Editing a minibinder against an MPN domain-containing protein from Chloroflexota

The surface that this binder covered was a largely helical patch on an MPN domain-containing protein from Chloroflexota, where nonpolar and aromatic side chains lay among several arginines. The binder was a 63-residue minibinder. Every structure and effect described here was computed, and none was measured.

Target sequence: MTLILPAKAVAAIVAHAEATYPDECVGLLVGTLNGEQKTVLQVVTLENRWSGQVQLAPTDDPTSRRDRFYLDPRDYLRAERAARAAGYEIIGCYHSHPDADPIPSERDRIGAQAIGGSGFSFVIQAIRNGVAAELTSWLLVNEGVRFIAEDVQIAPVE

Starting binder sequence: SLADEIFGKPYRLYEFLNVKPGMSKEEIRKKIEKFEKMMEEVIKELGLDISDLKKFLKKKFNV

A model of the two together, with the target as the first chain:
């Protein structure tokens, strides 16, 4: 399974992640699946709707989004309908890791179990001190038990 | 059906309910009701019918 990211898709992810820093950004990847290759054709930026819905302990940071995000099923349905109308499908999602390595956390794994089956790409864009760093992609396998790294090929500008 | 194409493709939307093995039918039913209420406005916005979502979820979870 390989994820093909056009340079313009990478630029859109980077722009969104840098604009959202120091919070995590979230979005969807729309495109086509052909055999074991997924090609991103559109990057759908979303609002990170994590808002600290519950803060019960006075010592907790009630509003931190630096290590958490929320993918809303209403945004997902809107994006899925738009993708289908264009002849495409949702093939993955992305989020950013501000000041952290682009490696999925346990929170990422739990959240990912609500989205996509085997083959859905989970892209992570690291941002260090406000500037884009590494980008990785992951697949959730063994019925949501663990992430494995996915090969990413950045397609040249046409 | 249309409902299957919209809500059943491919294991994505109904996965947001986070139904786990061993969960009682009553707990599943409560999750479904909460999800349907949350989705109601967007389903209307998109020109879809909430009754199709209701039928799909009842069939999917056998409730």
């Amino acid at each position: 399974m390989t994820l093909i990211l056009p340079a313009k898709a990478v630029a859109a992810i980077v722009a969104h992640a840098e604009a959202t820093y120091p919070d995590e950004c979230v979005g969807l990847l729309v495109g086509t699946l052909n055999g074991e290759q997924k090609t991103v054709l559109q990057v759908v930026t979303l609002e990170n709707r994590w808002s600290g819905q519950v803060q019960l302990a006075p010592t907790d940071d009630p509003t931190s989004r630096r290590d958490r995000f929320y993918l809303d099923p209403r945004d997902y349905l809107r994006a899925e309908r738009a993708a289908r109308a264009a002849g495409y499908e949702i093939i993955g999602c992305y989020h950013s890791h501000p000041d952290a390595d682009p490696i999925p956390s346990e929170r990422d794994r739990i959240g990912a179990q609500a989205i996509g089956g085997s083959g859905f790409s989970f892209v992570i864009q690291a941002i260090r001190n406000g500037v884009a760093a590494e980008l990785t992609s992951w697949l959730l396998v063994n019925e949501g038990v663990r992430f494995i790294a996915e090969d990413v090929q950045i397609a040249p500008v046409e | 059906s249309l409902a299957d194409e919209i809500f059943g493709k491919p294991y994505r939307l109904y996965e947001f309910l986070n139904v786990k093995p061993g969960m009682s039918k009553e707990e599943i039913r409560k999750k479904i009701e909460k999800f349907e209420k949350m989705m109601e406005e967007v389903i209307k916005e998109l020109g879809l019918d909430i009754s199709d979502l209701k039928k799909f979820l009842k069939k999917k979870f056998n409730v």

In the starting model, the binder's first helix laid Arg12, Leu13 and Phe16 across the target around Pro73, Tyr76, Leu77 and Ala114. Its second helix brought Met38, Met39, Val42, Glu45 and Leu46 against the target stretch from Pro73 to Arg81. Each round made one edit to the running best, and only an improvement was carried forward.

In the first round, the V42F variant was predicted to perform far worse against the target than the starting design. Val42, in the binder's second helix, had rested against target Arg74 and Arg78. With phenylalanine there, the binder could not be placed reliably, so there were no new contacts to read. The ring was plausibly too bulky for the space between the helices. Valine stayed.

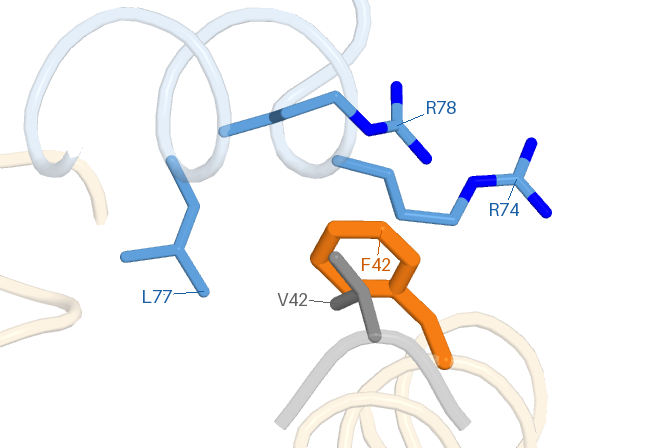
V42F beside target Arg74, Leu77 and Arg78, with the old side chain in gray, the new one in orange and target residues in blue. Here and below, any dashes link polar atoms that lie close in one sampled model; a bond that most other predictions lack is treated as absent in the text.

L17Q, in the binder's first helix, strengthened predicted binding. Leucine had made no lasting contact, whereas glutamine lay against target Tyr70 and hydrogen-bonded to the backbone of target Leu71. The pose also shifted: binder Lys9 and Pro10 reached target Tyr76, Lys9 gained a hydrogen bond to the backbone of target Ile115, and binder Phe16 left target Pro73. An amide can pair with exposed backbone as leucine cannot, which may have favored the new placement. L17Q was carried forward.

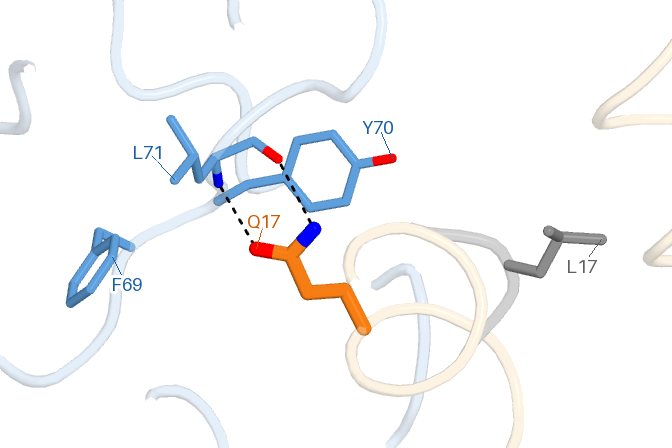
L17Q near target Phe69, Tyr70 and Leu71, with the old binder laid onto the new pose.

Introduced into this binder, F16Y was a neutral change for modelled binding. Either ring at this first-helix position touched target Ile110, Gln113 and Ala114. The added hydroxyl apparently found no useful partner and caused no trouble, so the running best kept Phe16.

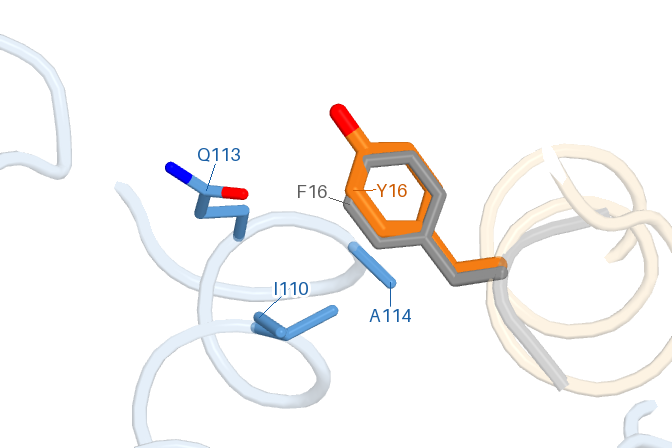
F16Y beside target Ile110, Gln113 and Ala114.

M38I, compared with the running best, was predicted to enhance affinity for the target. In the second helix, methionine had touched target Pro73 and Arg74, while isoleucine touched only Arg74. Elsewhere, binder Glu41 formed a salt bridge with that arginine, and binder Phe16 traded target Gln113 for Arg107 and Gly111. Binder Pro10 and Met39 lost their contacts with target Leu77 and Arg74, respectively. The shorter, less flexible side chain may have let its neighbors settle better. M38I joined L17Q in the running best.

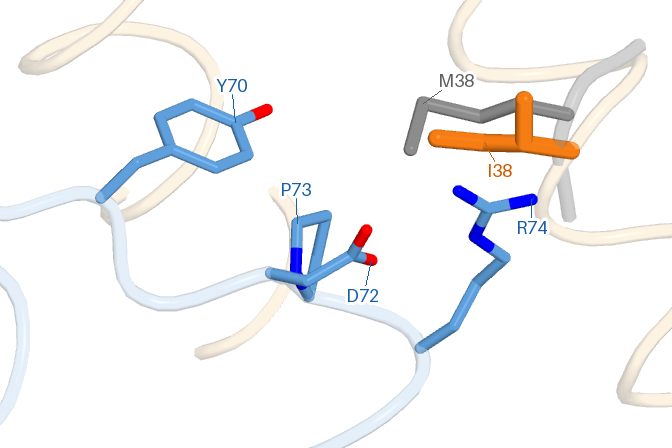
M38I with target Tyr70, Asp72, Pro73 and Arg74.

Under N62G, predicted binding to the target was essentially unaffected. This loop position near the binder's C-terminus had no stable target contact as either asparagine or glycine, which probably explained the indifference. The edit was not kept.

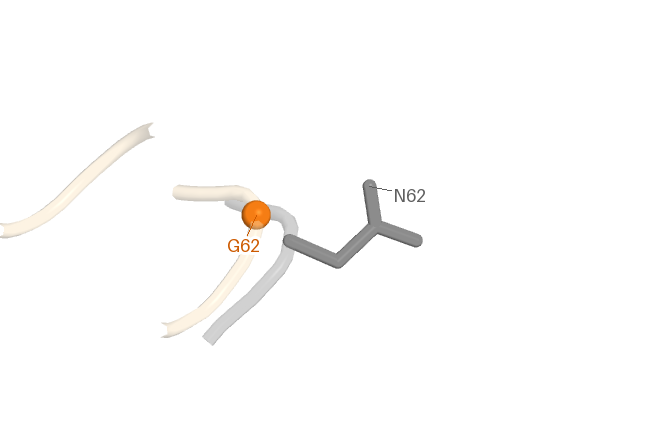
N62G, with no target residue close enough to be drawn.

In the next round, the K20G variant was predicted to perform on par with the running best. Lys20, in a binder loop, had leaned on target Val54, and glycine only grazed it. That contact seemed to contribute little, since most of it could go without a clear cost. Lys20 was retained.

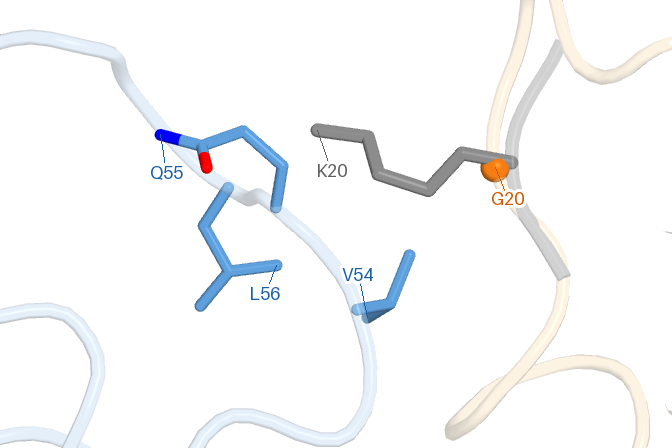
K20G beside target Val54, Gln55 and Leu56.

E45W, in the binder's second helix, weakened computed binding. Glutamate had both lain against target Arg78 and formed a salt bridge with it. Tryptophan kept the contact without the charge pairing, and the bridge from binder Glu41 to target Arg74 also disappeared. Aromatic rings can stack on arginine, but here that seemed a poor substitute for a negative charge. The edit was dropped.

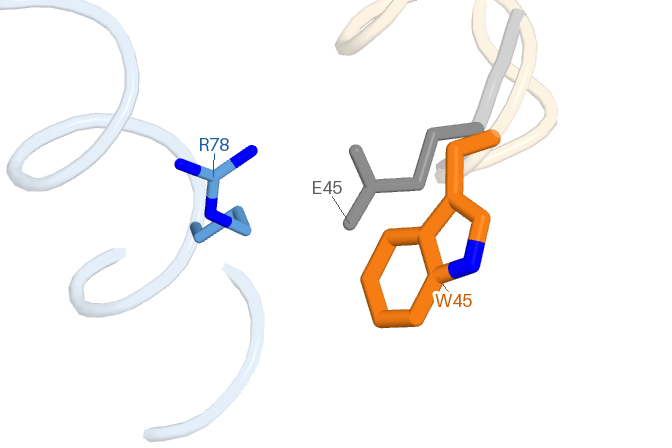
E45W next to target Arg78.

Introduced into the running best, L48Q was a large setback for predicted binding. Leu48, in the loop after the binder's second helix, had only brushed target Leu77 and Arg81, and glutamine brushed Arg81 alone. Binder Arg12 lost its hydrogen bond to the backbone of target Ala114, binder Glu41 lost its salt bridge, and binder Glu45 fitted less closely against target Arg78. The faint direct contacts did not explain so large a drop, though leucine may have helped hold this end of the binder in shape. It stayed.

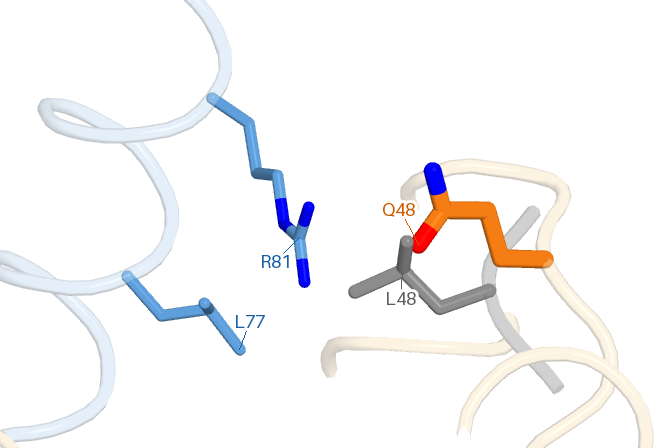
L48Q with target Leu77 and Arg81.

D4E, compared with the running best, was predicted to reduce affinity. Neither acid, early in the first helix, made a persistent target contact. Other contacts moved both ways: binder Pro10 and Leu48 gained target Leu77, for example, while binder Phe16 lost target Arg107 and binder Glu41 lost its salt bridge. These shifts gave no clear reason why such a conservative edit should matter. Asp4 was kept.

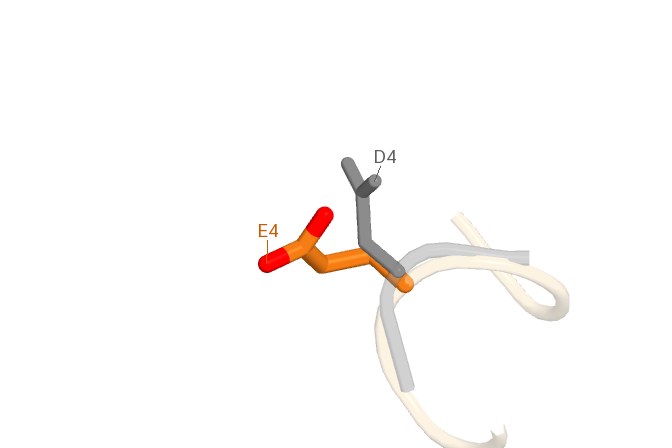
D4E, with no target residue near enough to appear.

Under L13T, modelled binding was much worse. Leu13, in the first helix, had nestled among target Leu71, Tyr76 and Ile115, and threonine reached only Leu71. Binder Arg12 also let go of target Ala114, and binder Lys9 no longer lay against target Ile115. Threonine was probably too short and polar to fill this hydrophobic site, and the edit was discarded.

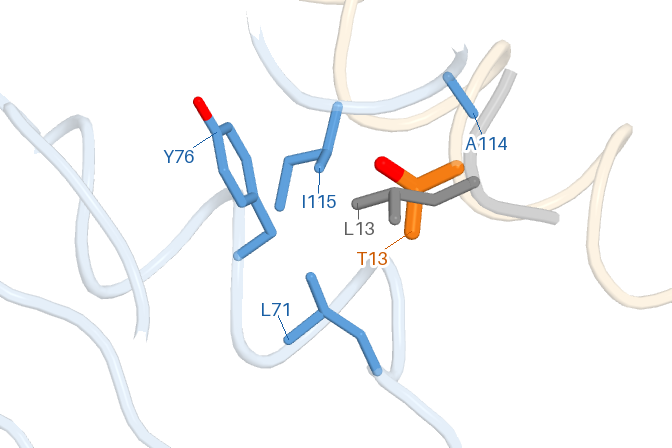
L13T among target Leu71, Tyr76, Ala114 and Ile115.

Against the target, the K9Y variant was predicted to perform far worse than the running best. Lys9, in the first helix, had stretched along target Tyr76 and Ile115 and hydrogen-bonded to the Ile115 backbone. Tyrosine kept only Tyr76, while binder Phe16 lost target Arg107 and Gly111. Lysine seemed suited to the site because it offered both a flexible hydrocarbon stem and an amine for the backbone carbonyl. It remained in place.

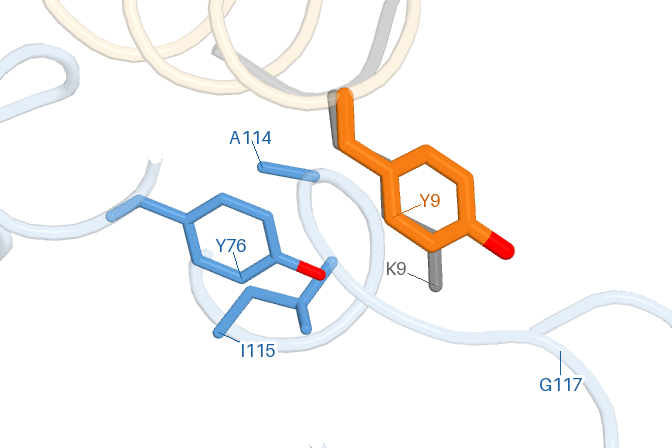
K9Y near target Tyr76, Ala114, Ile115 and Gly117.

M39N, in the binder's second helix, greatly weakened predicted binding. Methionine had covered target Pro73 and Leu77, and the asparagine variant gave no trustworthy arrangement of the complex. A short polar amide would be a poor match for those nonpolar side chains, although no reliable structure was available to support that reading. Met39 was kept.

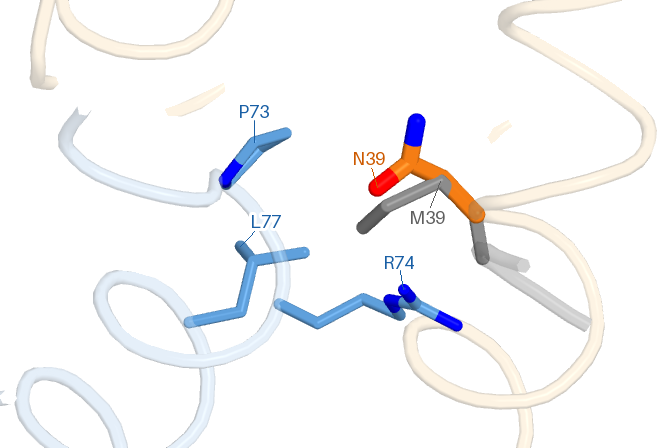
M39N with target Pro73, Arg74 and Leu77.

Introduced into the first helix, L13W was a setback for computed binding. Tryptophan touched target Leu71, Tyr76 and Ile115, just as leucine had. However, binder Lys9 lost its hold on target Ile115, including the hydrogen bond, while binder Pro10 gained target Pro73 and Leu77. Taken with L13T, this suggested a site for a medium-sized hydrophobic residue, where a larger one displaced its neighbors. Leu13 stayed.

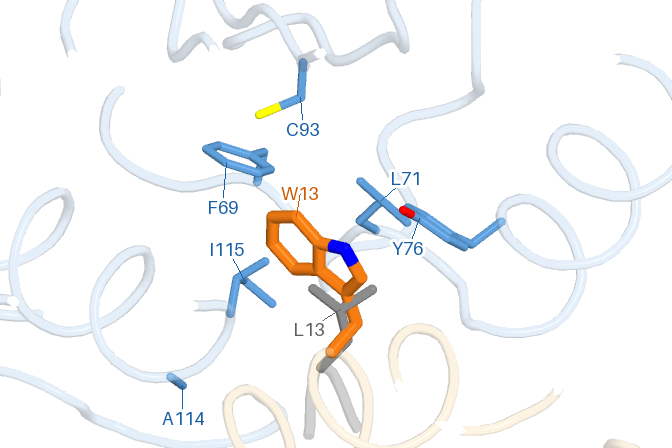
L13W among target Phe69, Leu71, Tyr76, Cys93, Ala114 and Ile115.

Y14A, compared with the running best, was predicted to reduce affinity sharply. The first-helix tyrosine had sat against target Pro73, which alanine scarcely reached. Binder Leu13 picked up that proline, but binder Phe16 lost target Arg107 and binder Lys20 lost target Val54. Aromatic rings often pair well with proline, and removing this one probably cost the helix a support. The edit was not carried forward.

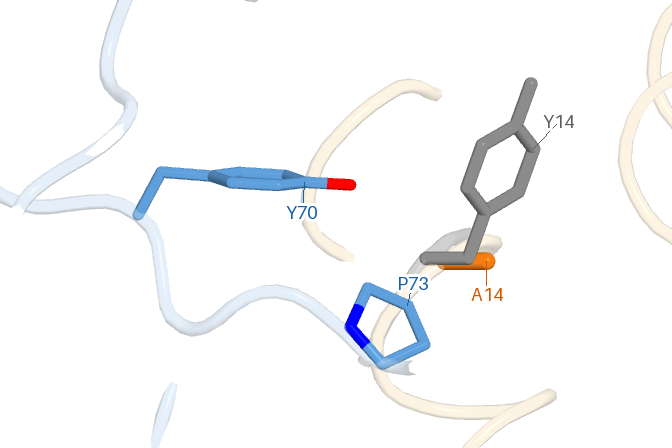
Y14A beside target Tyr70 and Pro73.

Under L48A, predicted binding was worse. Alanine kept only a glancing contact with target Arg81, losing leucine's light touch on target Leu77, and binder Met39 and Leu46 both came away from Leu77 as well. Together with L48Q, this hinted that the loop leucine supported nearby interface residues, and that a small nonpolar replacement was less disruptive than a polar one. The running best was unchanged.

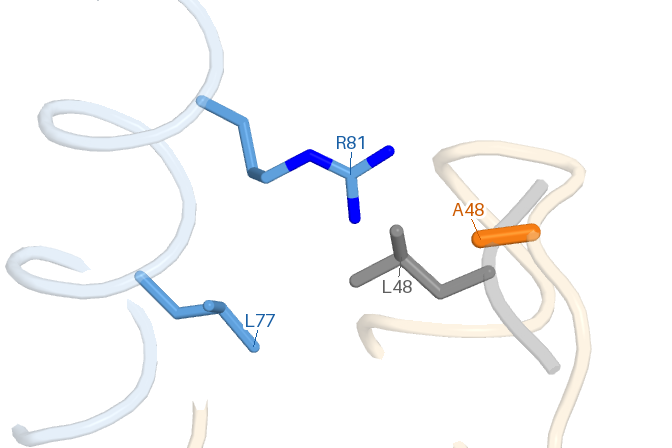
L48A with target Leu77 and Arg81.

In the following round, the V42K variant was predicted to perform worse than the running best. Valine had touched target Arg74 and Arg78; lysine still touched Arg74 but put a positive charge close to Arg78. Binder Glu41 and Glu45 both lost their salt bridges. Repulsion was a likely cause and, with V42F, suggested that this second-helix position needed something compact and uncharged. Val42 was retained.

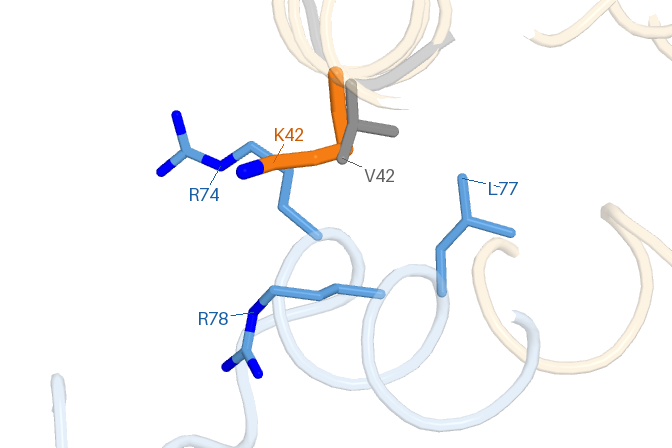
V42K beside target Arg74, Leu77 and Arg78.

E45D, in the binder's second helix, left predicted binding about as it was. Aspartate no longer lay along target Arg78 as glutamate had, but it kept the salt bridge, so charge appeared to matter more than length. The bridge from binder Glu41 to target Arg74 vanished here without a clear penalty, which argued against blaming earlier setbacks on that loss alone. The running best kept Glu45.

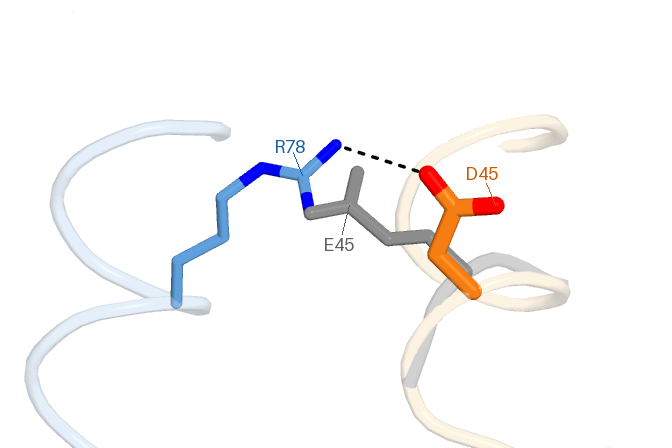
E45D next to target Arg78.

Introduced at the same position, E45Y was a setback for modelled binding. Glutamate's salt bridge and close fit with target Arg78 were lost, and tyrosine found no lasting contact of its own. Both aromatic replacements had now fallen behind while aspartate had held level, supporting the inference that the negative charge was what counted. The edit was dropped.

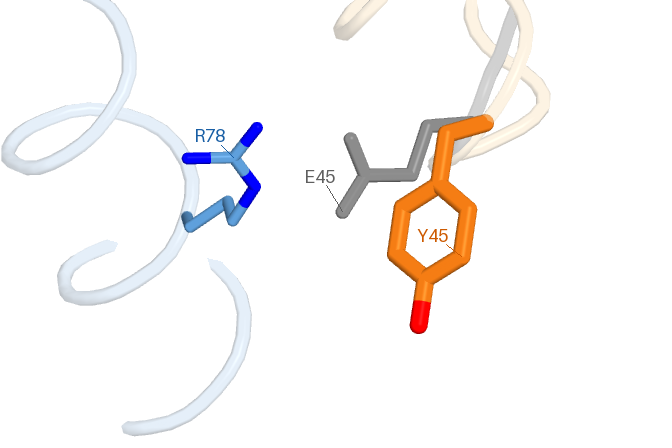
E45Y next to target Arg78.

The best design overall was L17Q+M38I. It was predicted to bind far better than the starting design, and its interface was modelled with confidence.

Final binder sequence: SLADEIFGKPYRLYEFQNVKPGMSKEEIRKKIEKFEKIMEEVIKELGLDISDLKKFLKKKFNV

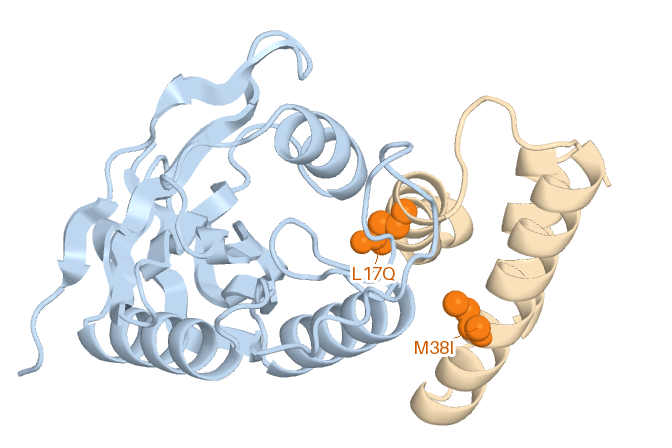
The whole final complex, with the target in pale blue, the binder in pale orange and the side chains changed by L17Q+M38I as orange spheres.

On the binder's first helix, the predictions favored well-fitted nonpolar contacts combined with hydrogen bonds to the target's backbone. That meant glutamine at position 17 for the backbone of target Leu71, lysine at 9 for target Tyr76 and Ile115, a leucine-sized side chain at 13 among those same target residues, and an aromatic ring at 14 over target Pro73. Binder position 16 accepted phenylalanine or tyrosine, and positions 20 and 62 tolerated glycine.

On the second helix, they favored isoleucine at 38 against target Arg74, methionine at 39 over target Pro73 and Leu77, compact valine at 42, and an acid at 45 for target Arg78, with leucine at 48 in the following loop. The binder changes they disfavored were bulk or positive charge at 42, aromatics at 9 or 45, short polar residues at 13 or 39, an oversized ring at 13, alanine at 14, glutamine or alanine at 48 and, for no evident reason, glutamate at 4.